Antibody Fv design against Crossiella ClpS

The target was ClpS, the ATP-dependent Clp protease adapter protein from Crossiella, possibly a single domain of it: MFPVVLHDDKATQMSVVAYALAEVCRIAPEEAVRLMLLVHNEGKAEVACYTSADEAERVVAQMHFHGIDATVAVTQ

The starting Fv, numbered sequentially along each chain, was: VH: EVHLVESGGGLVQPGRSLRLSCAASGFTFSDNSMHWVRQAPGKGLEWVSDISSDGGSTGYADSVKGRFTVSRDNAKNSLYLQMNSLRGEDTAIYYCAKELYFGKYSIPGLMDVWGQGTTVTVSS VL: DIQMTQSPILLSASVGDRVTITCRASQSVGFFVNWYQQRTNGSPRLLIYAATILLSGVPSRFSGSGSGTDFTLTINSLQPDDEADYYCQQNFNEHSTTFGAGTRLEIK

A model of the two together, with the target as the first chain:
């Protein structure tokens, strides 16, 4: 499993994060709002998890396109 | 129960000043961003100003920048709007409103509880 | 400033009707559009946030849709108490929120 983790960035508006979650990760608006608040509150949050490393890296690249700090983590 | 009560409205001449107050109860005021929204007679809603929970960040509509100042006193659970250089187009009902909370956080600009408003009339 | 263009300005309908109010943003606001109801002599009441999410206690006959620039409020099976002014609002940017000009819904 390849988790995608978003990191809070004070320069990035909360609305941009929530919209990117909906568009890139195909997360419904209610869950996108919840995850956006979690990233803001906790400094980071796992927002999606993929079985393909290539898909996880594609998602991270798309998040970077939206100006959002994101990484792929490896579950131990 | 959450309550917001505006006061300080009245009839004033153009060019004069007026200070509005909003008294808050039933929630932790010091954790809440607050807004002023106005509504001219027979017209729609117009956002005027906001202020962060600690008072450190503020915003203003272009129509009021330089003339209006929002402030708060968290010890008194009170929000204020100082309105200087008043014009006829400032005539409106002025509402205060609080942001909707999701636990301890809110979405900026999302307002769930509004006061009943205080009327400001700017007329010669 | 993001402009919110709301239509129609006036809507007349009968109890039981399905009515639709639209709102167009001058630039993308994602799904950060909220809908408010204001009855005569009343304060605004939040109905829907994030374009589609119904606030607790709001009747299920209200629904919202849209993303990007085009947004819709729908009232199914109109009731007499739905006679009111309706406003859309964008809150995409902090310290910079705007309302549509409003739609008056009259019940015949």

Every structure and binding outcome described here was predicted by computation, and none was measured.

The first candidate, VL F92L, underperformed the starting design in silico by a wide margin. Phe92, in CDR-L3, had rested against target Ser15 and hydrogen-bonded to it through its backbone. With leucine, the Fv could not be placed reliably on the target. Leucine has the same backbone groups, so the flat ring may have helped position the loop for that bond.

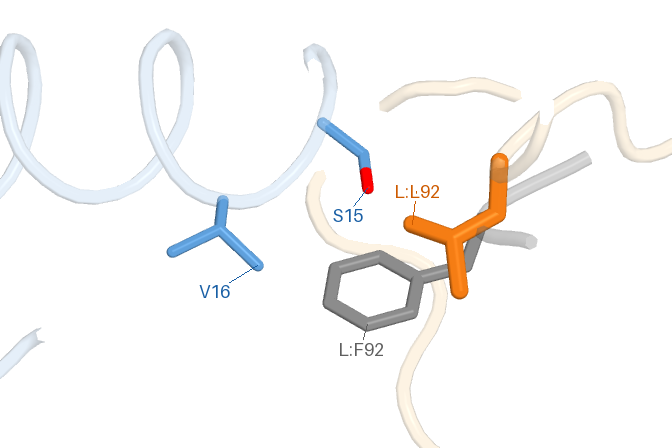
VL F92L beside target Ser15 and Val16, with the old side chain in gray, the new one in orange and target residues in blue. In every panel, a dashed line is a polar contact in that particular model; the text counts only contacts that most of the models share.

VH F102Y outperformed the starting design in silico and became the baseline. Phe102, in CDR-H3, had contacted only target Leu37. Tyrosine kept that contact, lay against Arg34 and hydrogen-bonded to Glu30, including its backbone. Nearby, VH Tyr105 gained contact with target Leu37 and a hydrogen bond to Glu42, while VH Ile107 reached target Val33. The added hydroxyl probably suited a site where nonpolar surface bordered charged residues.

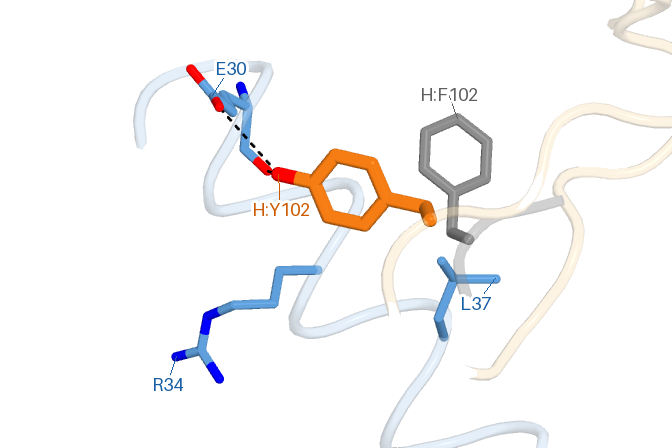
VH F102Y with target Glu30, Arg34 and Leu37.

With VL F92M, the candidate underperformed the baseline in silico. Methionine preserved both the backbone hydrogen bond and the packing at target Ser15, but VH Ile107 lost touch with target Val33. A flexible chain may have supported the interface less well than a rigid ring, although the local contacts did not show why.

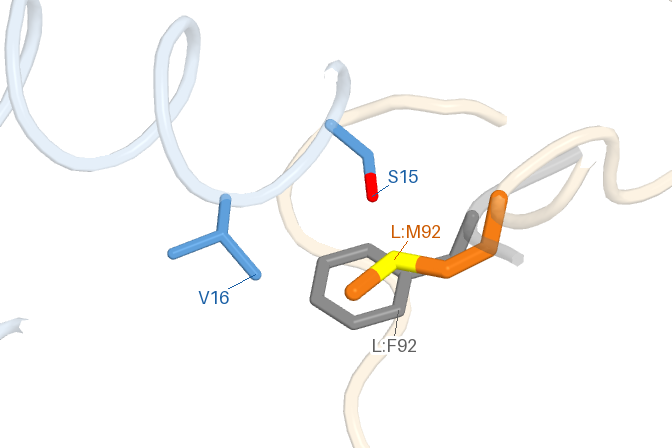
VL F92M near target Ser15 and Val16.

The pair VL I53R and VL F92D underperformed in silico. Ile53, in CDR-L2, had leaned on target Glu30, whereas arginine found no stable partner despite its complementary charge. Asp92 hydrogen-bonded to target Gln13, Met14 and Ser15, and the Fv shifted. CDR-H3 picked up target Leu38, His40 and a backbone hydrogen bond to Asn41, but VH Tyr102 left Arg34 and Leu37, and VH Tyr105 also left Leu37. The new polar contacts apparently did not repay the lost packing, though neither mutation could be blamed individually.

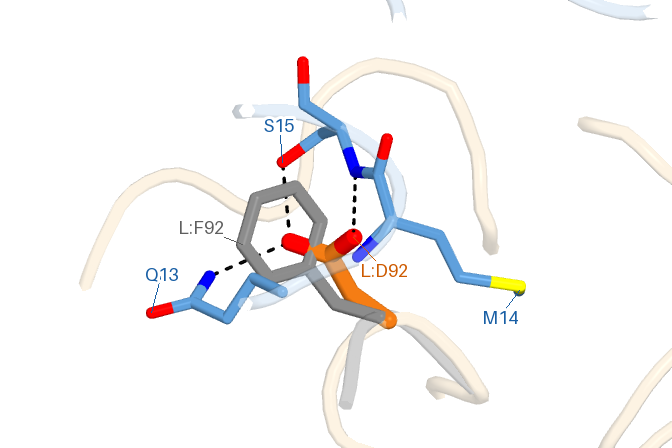
VL F92D with target Gln13, Met14 and Ser15, the old binder superimposed on the new pose.

Combining VH Y105N with VL F32L gave a candidate that underperformed badly in silico. Tyr105 had covered target Leu37, Asn41 and Glu42 and hydrogen-bonded to Glu42, while Phe32, in CDR-L1, had met target Ser15, Ala18 and Met36. No dependable binding mode emerged. Replacing both rings with smaller side chains plausibly removed too much contact surface, but their separate effects were unresolved.

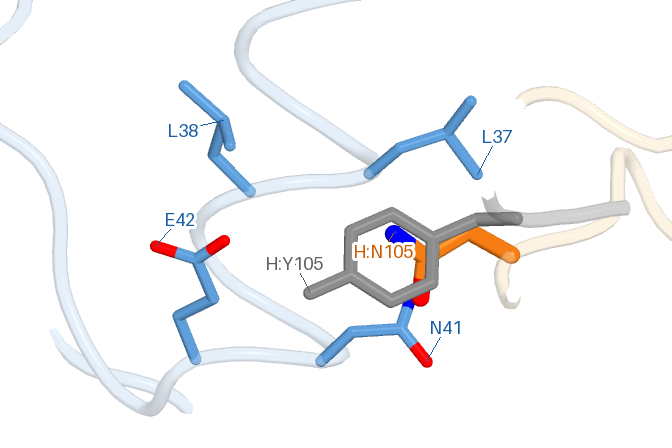
VH Y105N overlaid on the baseline pose, with target Leu37, Leu38, Asn41 and Glu42.

VL F31Y underperformed the baseline in silico. Phe31, in CDR-L1, had sat among target Ala18, Tyr19, Pro29 and Val33. Tyrosine kept Tyr19 and reached Ala22 but gave up the others. VL Phe92 gained target Val16, while VH Ile107 lost target Val33. This largely nonpolar patch between helices seemed a poor home for a hydroxyl, which formed no hydrogen bond to the target.

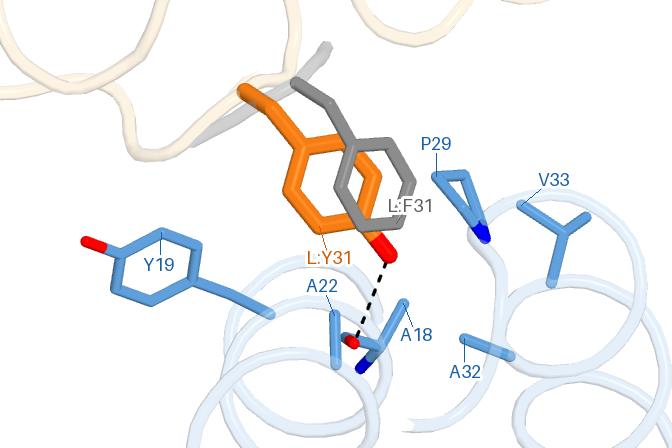
VL F31Y among target Ala18, Tyr19, Ala22, Pro29, Ala32 and Val33.

Next came VH Y102F with VL G30S, which underperformed severely in silico and left the complex without a credible arrangement. The reversion removed the hydroxyl available to target Glu30, while Gly30, in CDR-L1, had only grazed target Tyr19. Because this candidate amounted to the starting design plus G30S, and that design had docked with Phe102, suspicion fell on the serine. Glycine may have allowed a backbone shape or close approach that the loop needed.

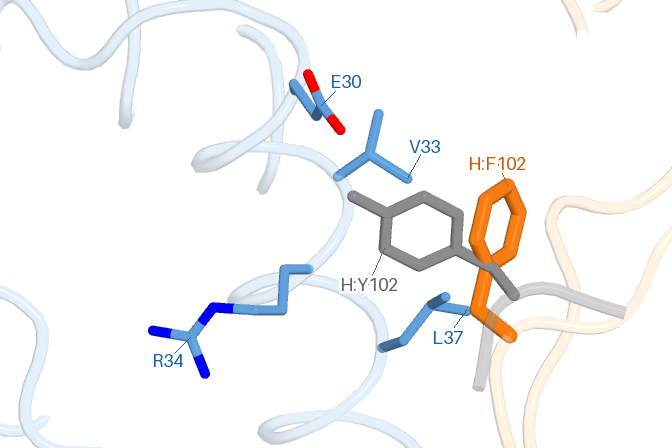
VH Y102F superimposed on the baseline pose, with target Glu30, Val33, Arg34 and Leu37.

VH K104N together with VL F31N also underperformed heavily in silico. Lys104, in CDR-H3, had formed a salt bridge with target Glu42, and Phe31 had occupied the nonpolar patch around target Ala18 and Val33. The variant's position on the target was uncertain. Asparagine offers neither lysine's charge and reach nor phenylalanine's hydrophobic face, so either loss, or both, could have been responsible.

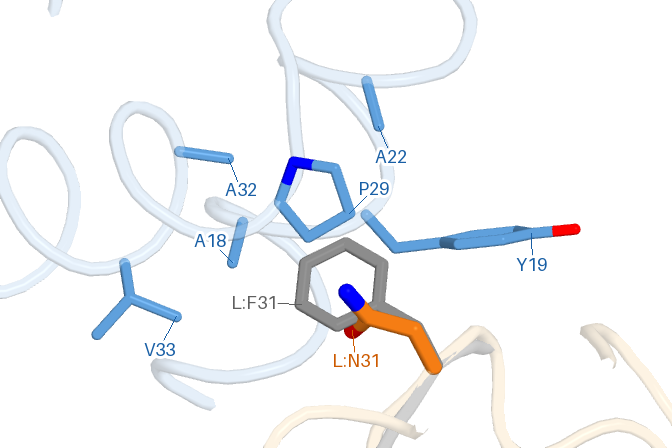
VL F31N overlaid on the baseline pose, with target Ala18, Tyr19, Ala22, Pro29, Ala32 and Val33.

VL I53V outperformed the baseline in silico and was carried forward alongside VH F102Y. Valine lay against target Glu30 just as isoleucine had, so the contacts offered no clear explanation. Being one carbon smaller while still branched next to the backbone, it may simply have fitted more comfortably.

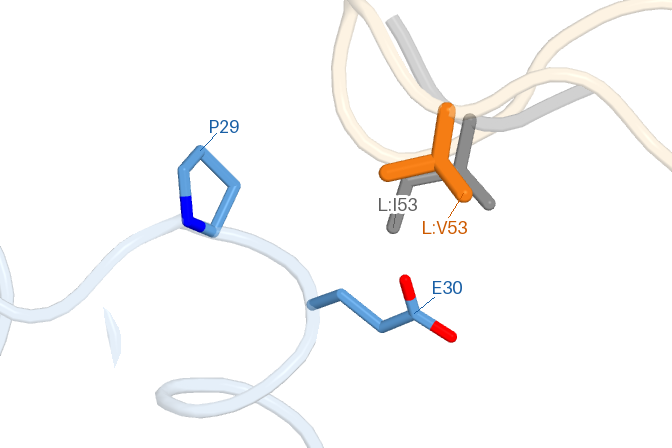
VL I53V next to target Pro29 and Glu30.

The CDR-H3 mutations VH L100Y and VH S106P together outperformed that baseline in silico, and both were kept. Position 100 had no lasting contact with the target before or after, and position 106 only brushed target Leu37 as either serine or proline. Neighboring VH Ile107, however, gained packing against Leu37. The benefit was probably indirect, perhaps from proline restricting the backbone or tyrosine bracing the loop, but the two were not tested apart.

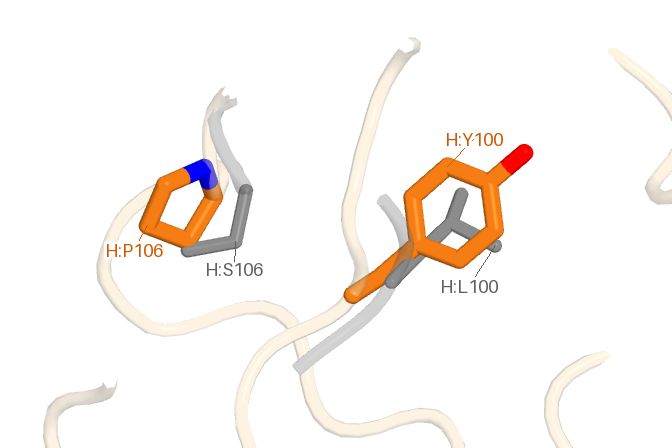
VH L100Y and VH S106P, with no target residue close enough to be drawn.

VL F32T underperformed the new baseline in silico, and by a lot. Phe32 had spanned target Ser15 and Ala18, whereas threonine reached only Ser15. VL Asn93 also lost its hydrogen bond to target Gln13. The small polar side chain seemed unable to cover this helix face, and the effect appeared to spread to CDR-L3.

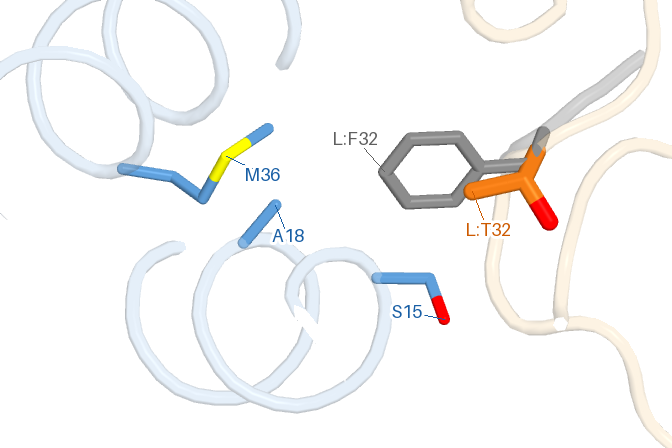
VL F32T with target Ser15, Ala18 and Met36.

A candidate carrying VL F31L and VL F32H greatly underperformed in silico. In this baseline, Phe31 contacted target Ala18, Tyr19, Ala22, Pro29, Ala32 and Val33, with Phe32 beside it on Ser15 and Ala18. After the mutations, no trustworthy complex was predicted. Leucine is smaller than phenylalanine and histidine more polar, so together they probably undermined the hydrophobic surface of CDR-L1.

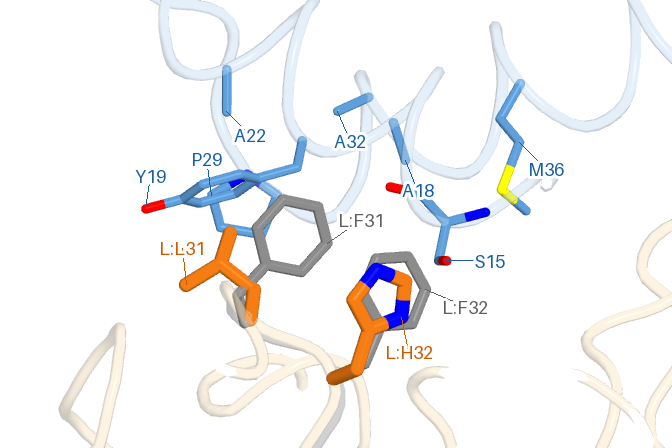
VL F31L and VL F32H laid over the baseline pose, with target Ser15, Ala18, Tyr19, Ala22, Pro29, Ala32 and Met36.

VH I107V roughly matched the baseline in silico and was not adopted. Isoleucine had nestled against target Val33 and Leu37, which the shorter valine only skimmed, and VL Phe31 lost its contact with Val33. The thinner packing carried no evident cost, suggesting that this CDR-H3 position had some tolerance for size.

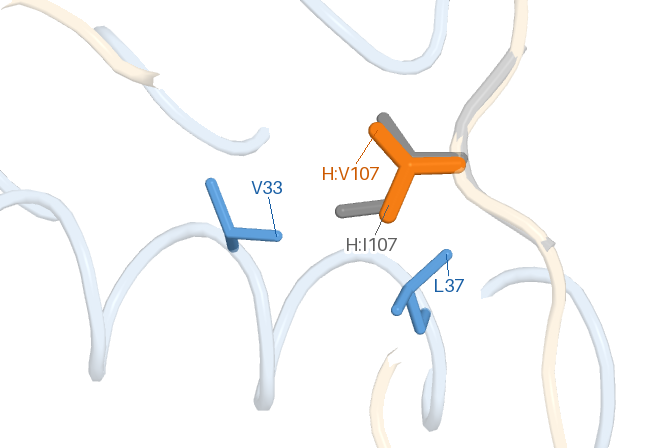
VH I107V facing target Val33 and Leu37.

On its own, VL F32H underperformed sharply in silico. Histidine stayed against target Ser15 and added a hydrogen bond to its backbone, but, like threonine, lost phenylalanine's contact with Ala18. Nonpolar coverage of Ala18 thus appeared to matter more than an extra polar bond. This mutation was enough for a large setback without F31L, although here the Fv still found a pose.

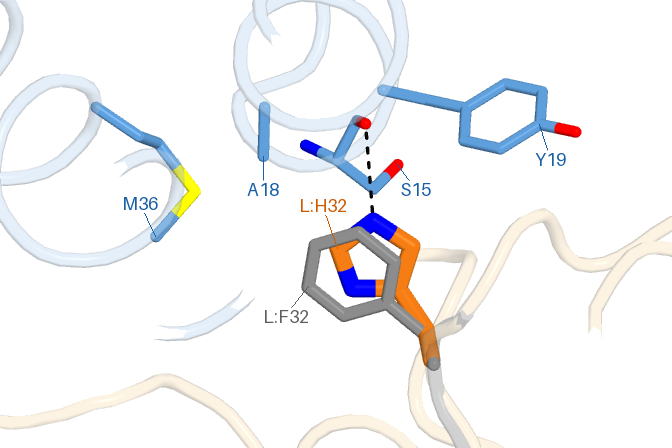
VL F32H with target Ser15, Ala18, Tyr19 and Met36.

VL V53L underperformed in silico. Leucine still touched target Glu30, as valine had, but VL Phe31 lost target Ala22 and Ala32. Since valine had also beaten isoleucine, the position seemed to prefer a compact residue, perhaps because extra bulk kept Phe31 from settling fully into its patch.

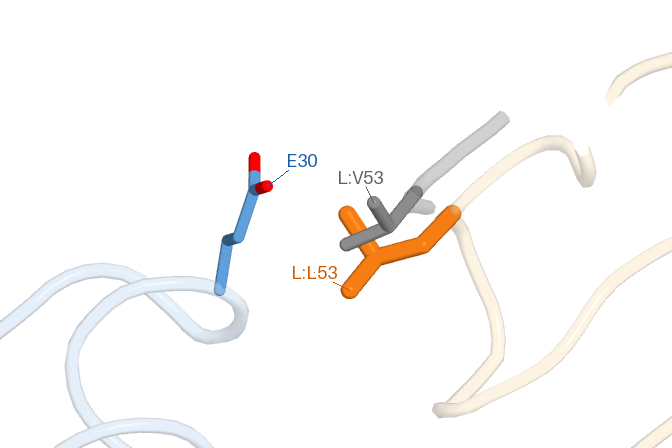
VL V53L against target Glu30.

The best design overall carried VH L100Y, VH F102Y, VH S106P and VL I53V. It far outperformed the starting Fv in silico, and its interface was predicted with confidence: VH: EVHLVESGGGLVQPGRSLRLSCAASGFTFSDNSMHWVRQAPGKGLEWVSDISSDGGSTGYADSVKGRFTVSRDNAKNSLYLQMNSLRGEDTAIYYCAKEYYYGKYPIPGLMDVWGQGTTVTVSS VL: DIQMTQSPILLSASVGDRVTITCRASQSVGFFVNWYQQRTNGSPRLLIYAATVLLSGVPSRFSGSGSGTDFTLTINSLQPDDEADYYCQQNFNEHSTTFGAGTRLEIK

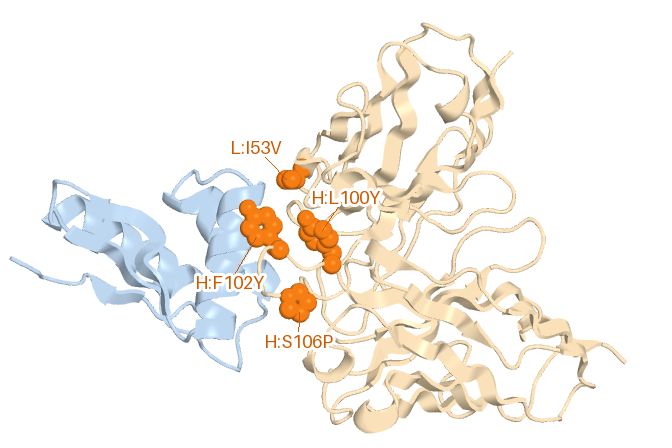
The final complex, with the target in pale blue, the Fv in pale orange and side chains that differ from the start as orange spheres.

On the VL side of this mostly helical site, the predictions favored phenylalanine at position 31 for the target's nonpolar patch of Ala18, Tyr19, Ala22, Pro29, Ala32 and Val33, at position 32 across Ser15 and Ala18, and at position 92 against Ser15. They also favored a compact valine at VL 53 beside target Glu30 and, by inference, glycine at VL 30. VL Asn93 supplied a hydrogen bond to target Gln13 but was never varied.

On the VH side, the predictions favored tyrosine at position 102, covering target Arg34 and Leu37 while hydrogen-bonding to Glu30. VH Lys104 and Tyr105 engaged target Glu42, with Tyr105 also lying over Leu37 and Asn41, though each was changed only alongside another mutation. Isoleucine or valine served at VH 107 near target Val33 and Leu37, the unvaried VH Pro108 met target Met14, and VH Tyr100 and Pro106 were favored as a pair, probably for loop shape.

The changes to avoid, as predicted, were smaller or more polar replacements for the three VL phenylalanines, a hydroxyl on VL Phe31, extra bulk at VL 53, and hydrogen bonds gained at the expense of packing on target Ala18 or Leu37.